A tyrosine on a loop of the minor capsid protein stood out in this binding site, offering an aromatic ring amid charged and polar neighbours. That protein was the target, and the binder was a helical miniprotein of 93 residues.

Target sequence: MRYNKRVSFSKETKGSYNPKTSKYDVKEQVYNEVPCNISPLSPQRTNLEYGDVTKDINVIRLNGYFEPQVTHAYIKGVKHIITKRIDYEHDTVFYAEEVK

Starting binder: SEEVKDLLWDLAENFYDEVEGPDGEDRIPVIDITHNVLISLVEKGIPLTPENFLARARELIERTREDPRIIPILREMLRAKPGFFDEVERALQ

Predicted structure:
């Protein structure tokens, strides 16, 4: 099946300053277990797009348009930062860099 | 339908692989554009012709801000496999 993988998304935004921690809180919205196709970006394309062949970039394809705005993706629990989003007419594609 | 979208993906991927060779680098934009254009033409009942395909692909590339150099790639792929749209029509029956 083309959409046989699962991805979870989150939208992390900067919240209010927390004087107890001396940090800004993070607000998070979560979208769990979205069906997807996942394939790695080649080292050559990674170098062309990001200037660094050592980056681990995954291309995440969804079956249809994904209306929510999101900032991070979790593939098998591994956190990724979404670096690019393309809304084609019939699907949404995310490029996501693994956070190491 | 999901079956049609899945079928059109397989056709788009095979189209790219047949005309670009086994391991074209960064095929993702080309295959995704081909797939989305095929879905659009089929759903709207627009005839599958090189002219209609390329016109729709150009609109999609402009809207998504993808690389316009994808258009000449698609044109050469259609020239290399002139029976592609007949194959799509047969598969949809």

Every structure and every effect of a swap described here was predicted by computer, and none was measured. Each design was built from and compared with the best so far, called the incumbent.

The first design combined Glu2His and Leu60Phe. Glu2, in the binder's first helix, had hydrogen-bonded to target Asn63, while Leu60, in the third, had rested against that tyrosine, target Tyr88. When evaluated, the pair was predicted to hurt binding badly. The variant could not be placed reliably on the target, so its new contacts were unknown. A rigid phenyl ring may have crowded the tyrosine.

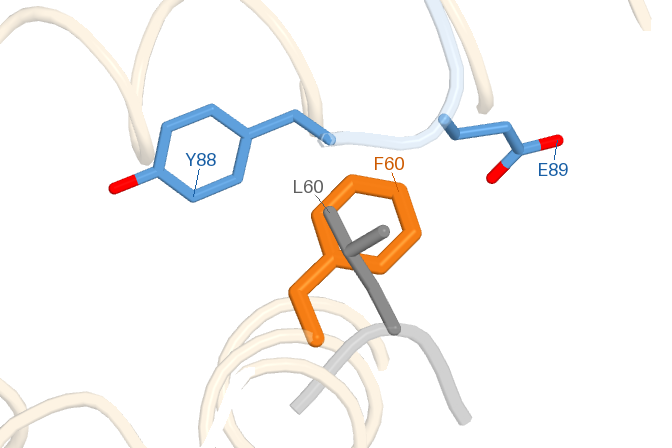
Leu60Phe near target Tyr88 and Glu89, with the old side chain gray, the new one orange and target residues blue. Only one of the repeated predictions is pictured each time, with dashes for its possible hydrogen bonds; the description keeps to bonds found in a majority of the models.

Next came Asp26Glu and Ser40Asn. Asp26, in a binder loop, had hydrogen-bonded to target Ser42, and Ser40, in the second helix, had grazed target Glu89 and His90. The result was modelled as a looser binder than the incumbent, with an uncertain position. Both swaps lengthened a polar side chain, which can carry a hydrogen-bonding group past its partner.

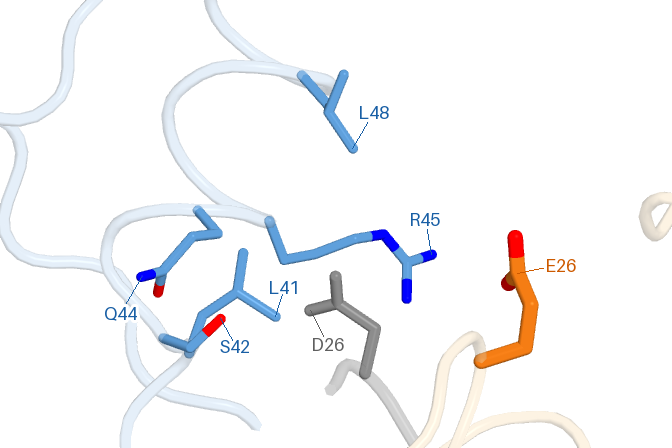
Asp26Glu, laid onto the earlier pose, near target Leu41, Ser42 and Arg45.

Glu2Arg and Trp9Gln altered the first helix, where Glu2 had bonded to target Asn63 and Trp9 had lain against target Arg2 and Arg61. With these included, the binder was expected to underperform the incumbent. No dependable arrangement emerged. Tryptophan offers arginine a broad, electron-rich face that glutamine lacks, although the charge reversal at position 2 could also have been responsible.

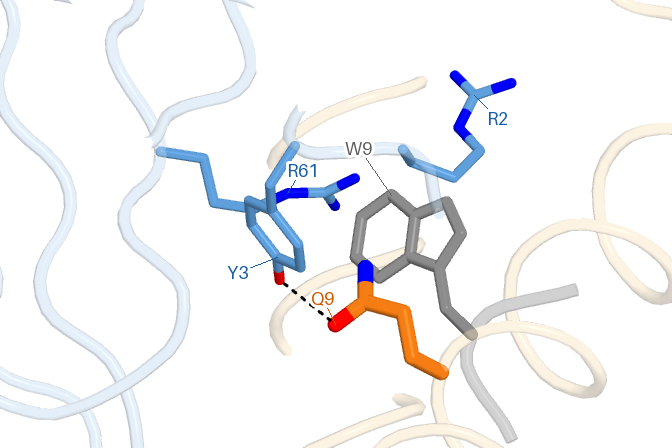
Trp9Gln near target Arg2, Tyr3 and Arg61.

Another design paired Lys5Ser with Leu60Phe. Lys5 had only brushed target Asn63, Gly64 and His90, whereas Leu60 had sat against target Tyr88. The prediction: a much worse binder, with no settled placement. Two large losses sharing Leu60Phe suggested that leucine fitted better beside the tyrosine, though that swap was never tested alone.

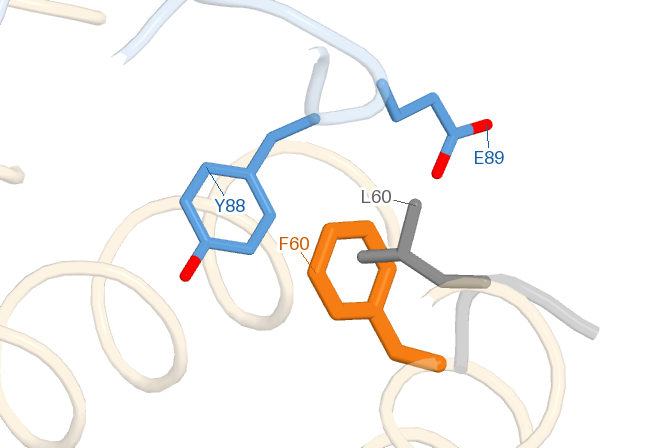
Leu60Phe beside target Tyr88 and Glu89.

Arg56Glu and Glu66Asp followed. Arg56, in the third helix, had formed a salt bridge with target Glu89, and the loop residue Glu66 had hydrogen-bonded to target Tyr88. The pair was a computed loss for binding, and its contacts could not be read with confidence. Putting one acid opposite another plausibly turned attraction into repulsion, while the shorter side chain at 66 may have contributed.

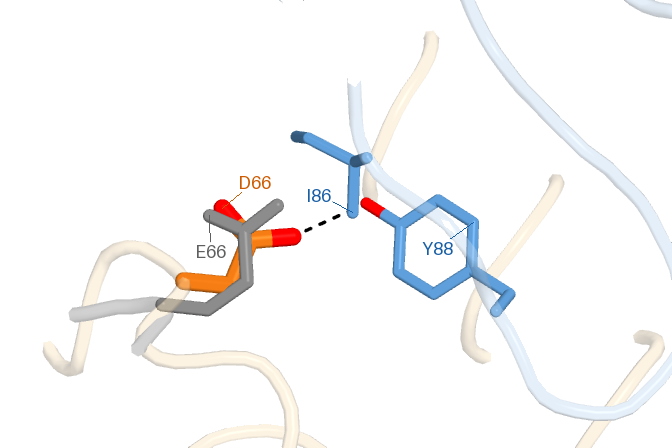
Glu66Asp near target Ile86 and Tyr88.

Trp9His and Asp32Trp both changed neighbours of target Arg61. Trp9 had lain against it and target Arg2. Asp32, in the second helix, had formed a salt bridge with it while touching target Tyr88 and sitting near the like-charged target Asp91. The predicted binding outlook was strongly negative, and no reliable complex emerged. Any relief of acid repulsion was probably outweighed by the lost bridge, the added bulk or the smaller ring at 9.

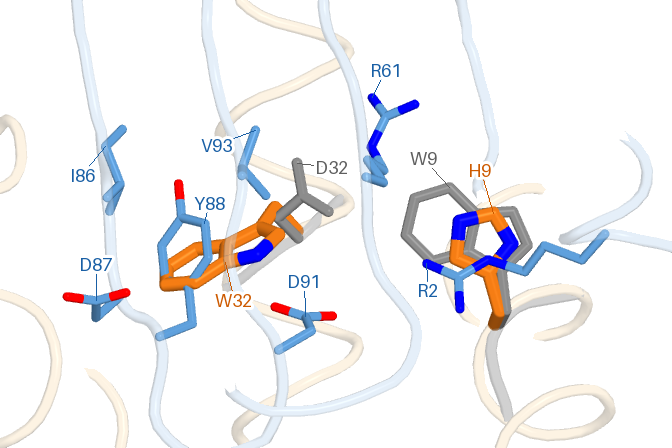
Asp32Trp and Trp9His, laid onto the earlier pose, near target Arg2, Arg61, Tyr88 and Asp91.

Asp32Tyr came with Asn36Tyr. Asp32 had paired with target Arg61, and Asn36, a helical turn along, had nestled against target Tyr88 and His90, hydrogen-bonding to the His90 backbone and to target Asp91. On evaluation, these swaps were predicted to harm binding greatly. The binder's position was unresolved, but large rings seemed ill suited to replacing short polar groups so close to the target.

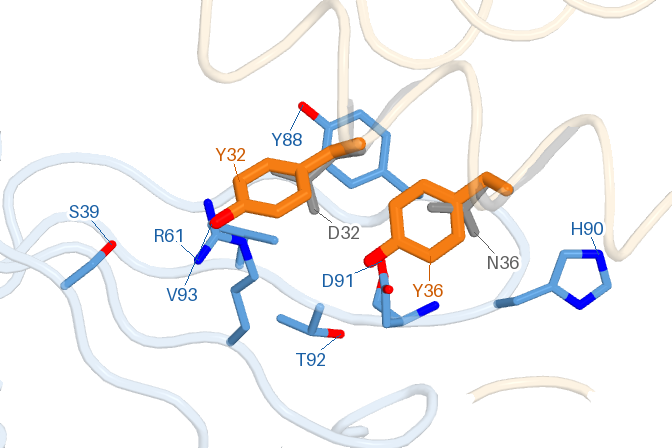
Asp32Tyr and Asn36Tyr, laid onto the earlier pose, near target Arg61, Tyr88, His90 and Asp91.

It was then the turn of Leu11Glu and Glu20Ile, at first-helix positions that had made no lasting contact with the target. The result was modelled as a tighter binder than the incumbent, and both swaps were carried forward. Neither new residue touched the target steadily. Elsewhere, binder Lys5 gained a salt bridge to target Asp91, the backbone of binder Glu25 bonded to target Ser42, and binder Glu43 approached the like-charged target Glu89. Binder Asn36 lost its links to target His90 and Asp91. These mixed shifts did not clearly explain the gain.

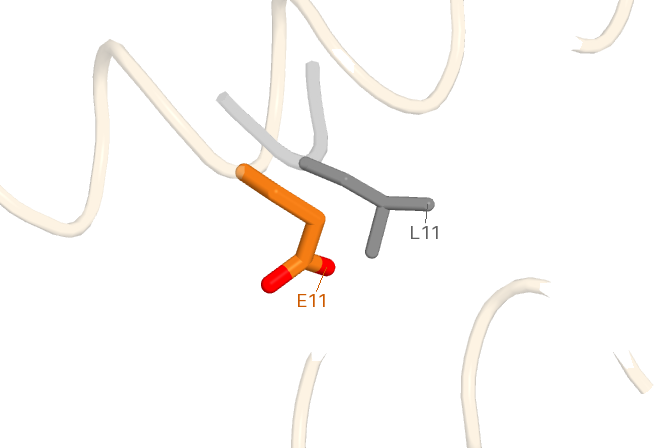
Leu11Glu, with no target residue close enough to be drawn.

Glu2Val and Ile28Trp were made on this new incumbent, where Glu2 had bonded to target Asn63 and the loop residue Ile28 had leaned on target Val59. Carrying both, the binder was expected to bind less well than the incumbent. Val2 made no steady contact, while Trp28 lay against target Ser39 and Arg61 and hydrogen-bonded to the backbone of target Pro40. Binder Glu66 lost a salt bridge to target Arg45. The new ring's contacts apparently did not repay the polar ones surrendered.

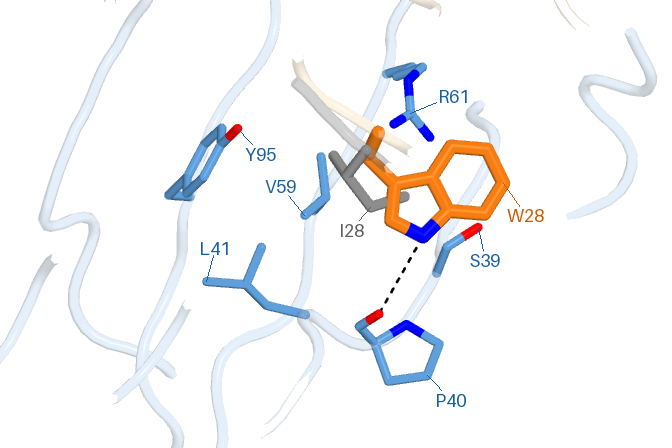
Ile28Trp near target Ser39, Pro40, Val59 and Arg61.

Glu66Ala and Asp67His replaced adjacent loop acids. In the incumbent, both had formed salt bridges with target Arg45. Glu66 had also paired with target Lys84, touched target Ile86 and lain near target Glu49. The computed verdict: a far worse binder, which could not be confidently positioned. Removing negative charge opposite this basic patch was the likely cause, though the two swaps could not be separated.

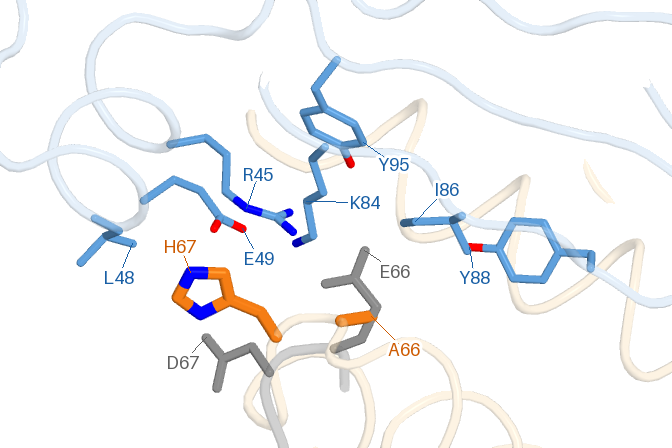
Glu66Ala and Asp67His near target Arg45, Glu49, Lys84 and Ile86.

The next design joined Val4Glu to Ile28His. Val4, in the first helix, had no stable target contact, and Ile28 had rested on target Val59. The pair was a large predicted gain for binding, and this design became the incumbent. Glu4 made no steady contact either, and His28 merely grazed target Arg45. The nearby loop, however, engaged differently: binder Asp23 bonded to target Ser42, binder Glu25 settled on target Pro40, and binder Glu25's neighbour Asp26 met target Leu41. Glu25 gave up its contacts with target Ser42 and Gln44, and binder Lys5 lost its salt bridge. A better-seated loop may have explained the gain, but neither swap could take sole credit.

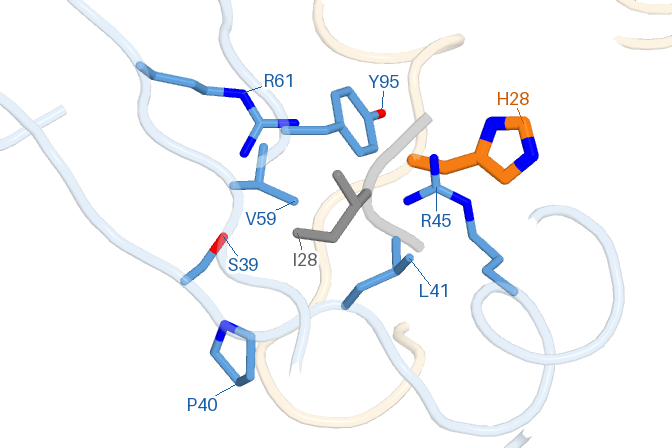
Ile28His near target Pro40, Leu41, Arg45 and Val59.

Asn36Pro and Ser40Phe changed the second helix. In this incumbent, Asn36 touched target Tyr88 and had regained its bonds to the target's His90 backbone and Asp91, while Ser40 hydrogen-bonded to target Glu89 and His90. The modelled outlook for binding was sharply negative, with no trustworthy placement. Proline tends to disrupt helices, and neither new side chain could supply the old hydrogen bonds, so either may have done the damage.

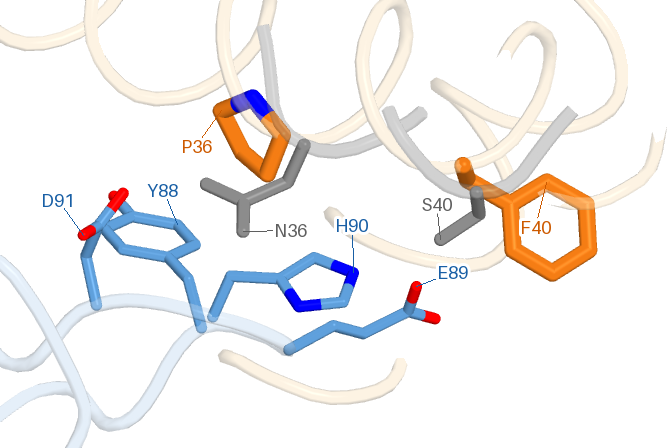
Asn36Pro and Ser40Phe near target Tyr88, Glu89, His90 and Asp91.

Glu25Lys accompanied Glu66Asp. Glu25 had rested on target Pro40, and Glu66 now touched and hydrogen-bonded to target Tyr88. Binding was evaluated and predicted to suffer heavily. Asp66 kept the hydrogen bond but not the packing, and the Lys25 backbone bonded to target Arg45. Binder Lys5 reached the target's His90 backbone, and binder His28 engaged target Val59 and Arg61. Meanwhile, binder Asp23 lost target Ser42, and binder Asp26 lost target Leu41 and the Ser42 backbone. This loop rearrangement may have cost more than the new contacts returned.

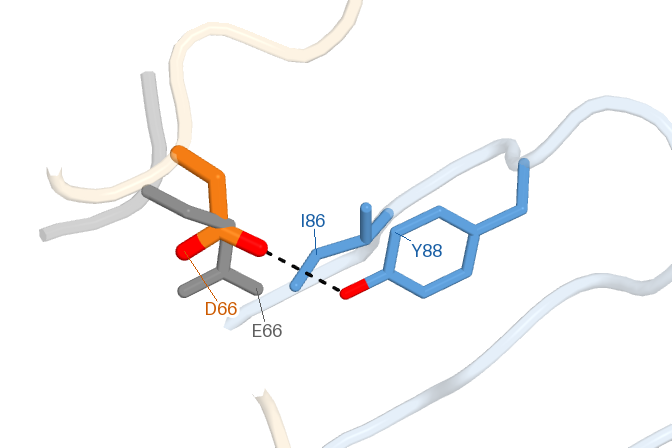
Glu66Asp beside target Ile86 and Tyr88.

Asp32Ser and His35Tyr were examined together in the second helix. Asp32 had bridged to target Arg61 and touched target Tyr88, while His35 had skimmed target Asp91. The result was computed to be a much looser binder than the incumbent, and its contacts were uncertain. Small and large replacements at 32 had now both accompanied large losses, pointing to the missing charge more than to size, although a second swap was always present.

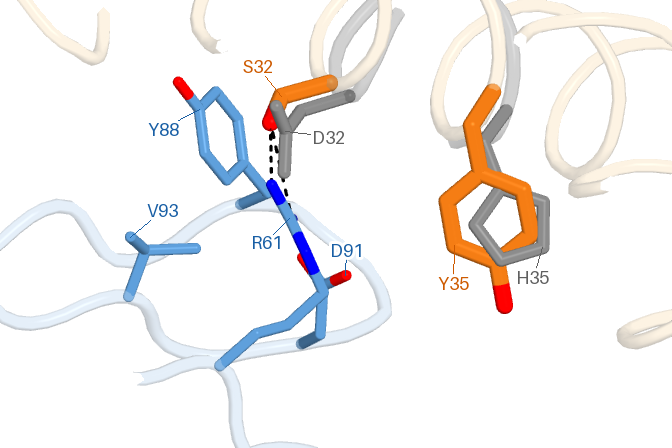
Asp32Ser and His35Tyr near target Arg61, Tyr88, Asp91 and Val93.

Glu25Phe was paired with Glu43Lys. Glu25 had lain on target Pro40, and Glu43, in the second helix, had only faint contact with target His90. With these in place, the binder was expected to fall far short of the incumbent. Lys43 remained marginal, while Phe25 lay against target Gln44 and Leu48. Binder His28 gained contacts with target Pro40, Val59 and Arg61, but binder Asp23 and Asp26 again lost links to target Ser42 and Leu41. The loop had probably adopted a less favorable fit.

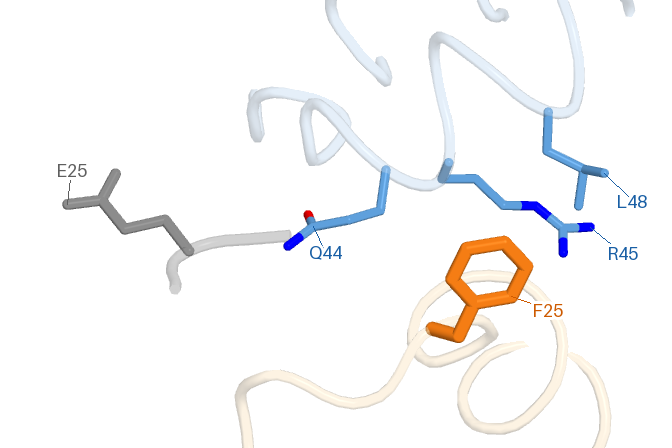
Glu25Phe, with the old binder laid onto the new pose, near target Gln44, Arg45 and Leu48.

Glu25Ala and Glu43Gln replaced the same acids, one resting on target Pro40 and the other brushing target His90. The prediction: a much worse binder. Ala25 touched target Gln44, and Gln43 still scarcely met His90. Binder Lys5 bonded to the His90 backbone and binder His28 engaged target Pro40 and Leu41, yet the same Asp23 and Asp26 contacts vanished from the binder loop. Basic, aromatic and small replacements at 25 had all coincided with this loss, suggesting that glutamate helped position the loop, though none was tried alone.

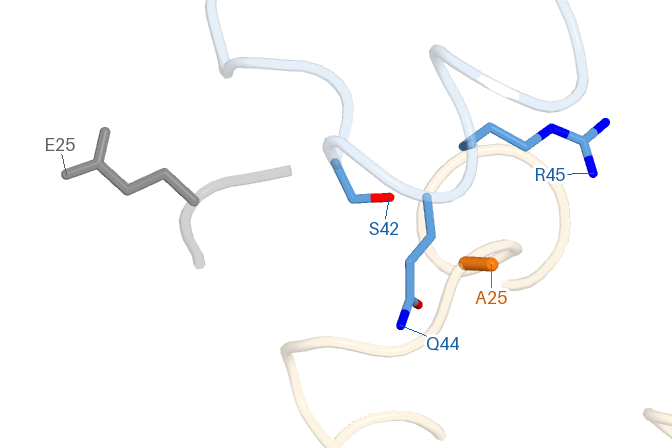
Glu25Ala, with the old binder laid onto the new pose, near target Ser42, Gln44 and Arg45.

The best design overall therefore carried Val4Glu, Leu11Glu, Glu20Ile and Ile28His. It was predicted to bind far better than the starting binder, and its interface was modelled with confidence.

Final binder: SEEEKDLLWDEAENFYDEVIGPDGEDRHPVIDITHNVLISLVEKGIPLTPENFLARARELIERTREDPRIIPILREMLRAKPGFFDEVERALQ

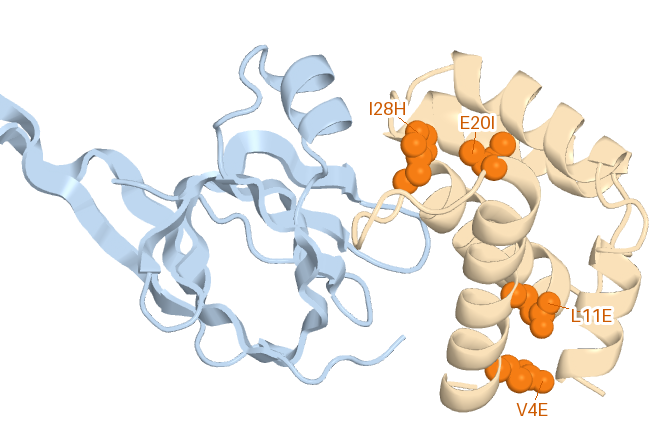
The whole final complex, with the target pale blue, the binder pale orange and the side chains that differ from the start as orange spheres.

The predictions favored a binder that surrounded target Tyr88 with modestly sized side chains: Leu60 and Thr64 for packing, Glu66 for packing and a hydrogen bond, and Asp32 and Asn36 alongside. They favored complementary charges, with binder Asp32 facing target Arg61 and binder Arg56 and Arg63 facing target Glu89. Small hydrogen-bonding residues at binder positions 36 and 40 suited the target loop from Glu89 to Asp91, with binder Ile39 against target His90. In the first helix, the aromatic Trp9 covered target Met1 and Arg61, and Glu2 bonded to target Asn63.

They also favored an acidic binder loop, with Asp23, Glu25 and Asp26 seated along target Pro40, Leu41, Ser42 and Arg45. The predicted gains came from pairs of swaps whose new side chains touched the target little or not at all. Since every swap had a partner, the cautions remained inferences: the predictions argued against large rings at binder positions 32, 36, 40 and 60, proline within the second helix, smaller residues at 9, charge reversal at 56, and replacing the acids at 2, 25, 26, 32 or 66.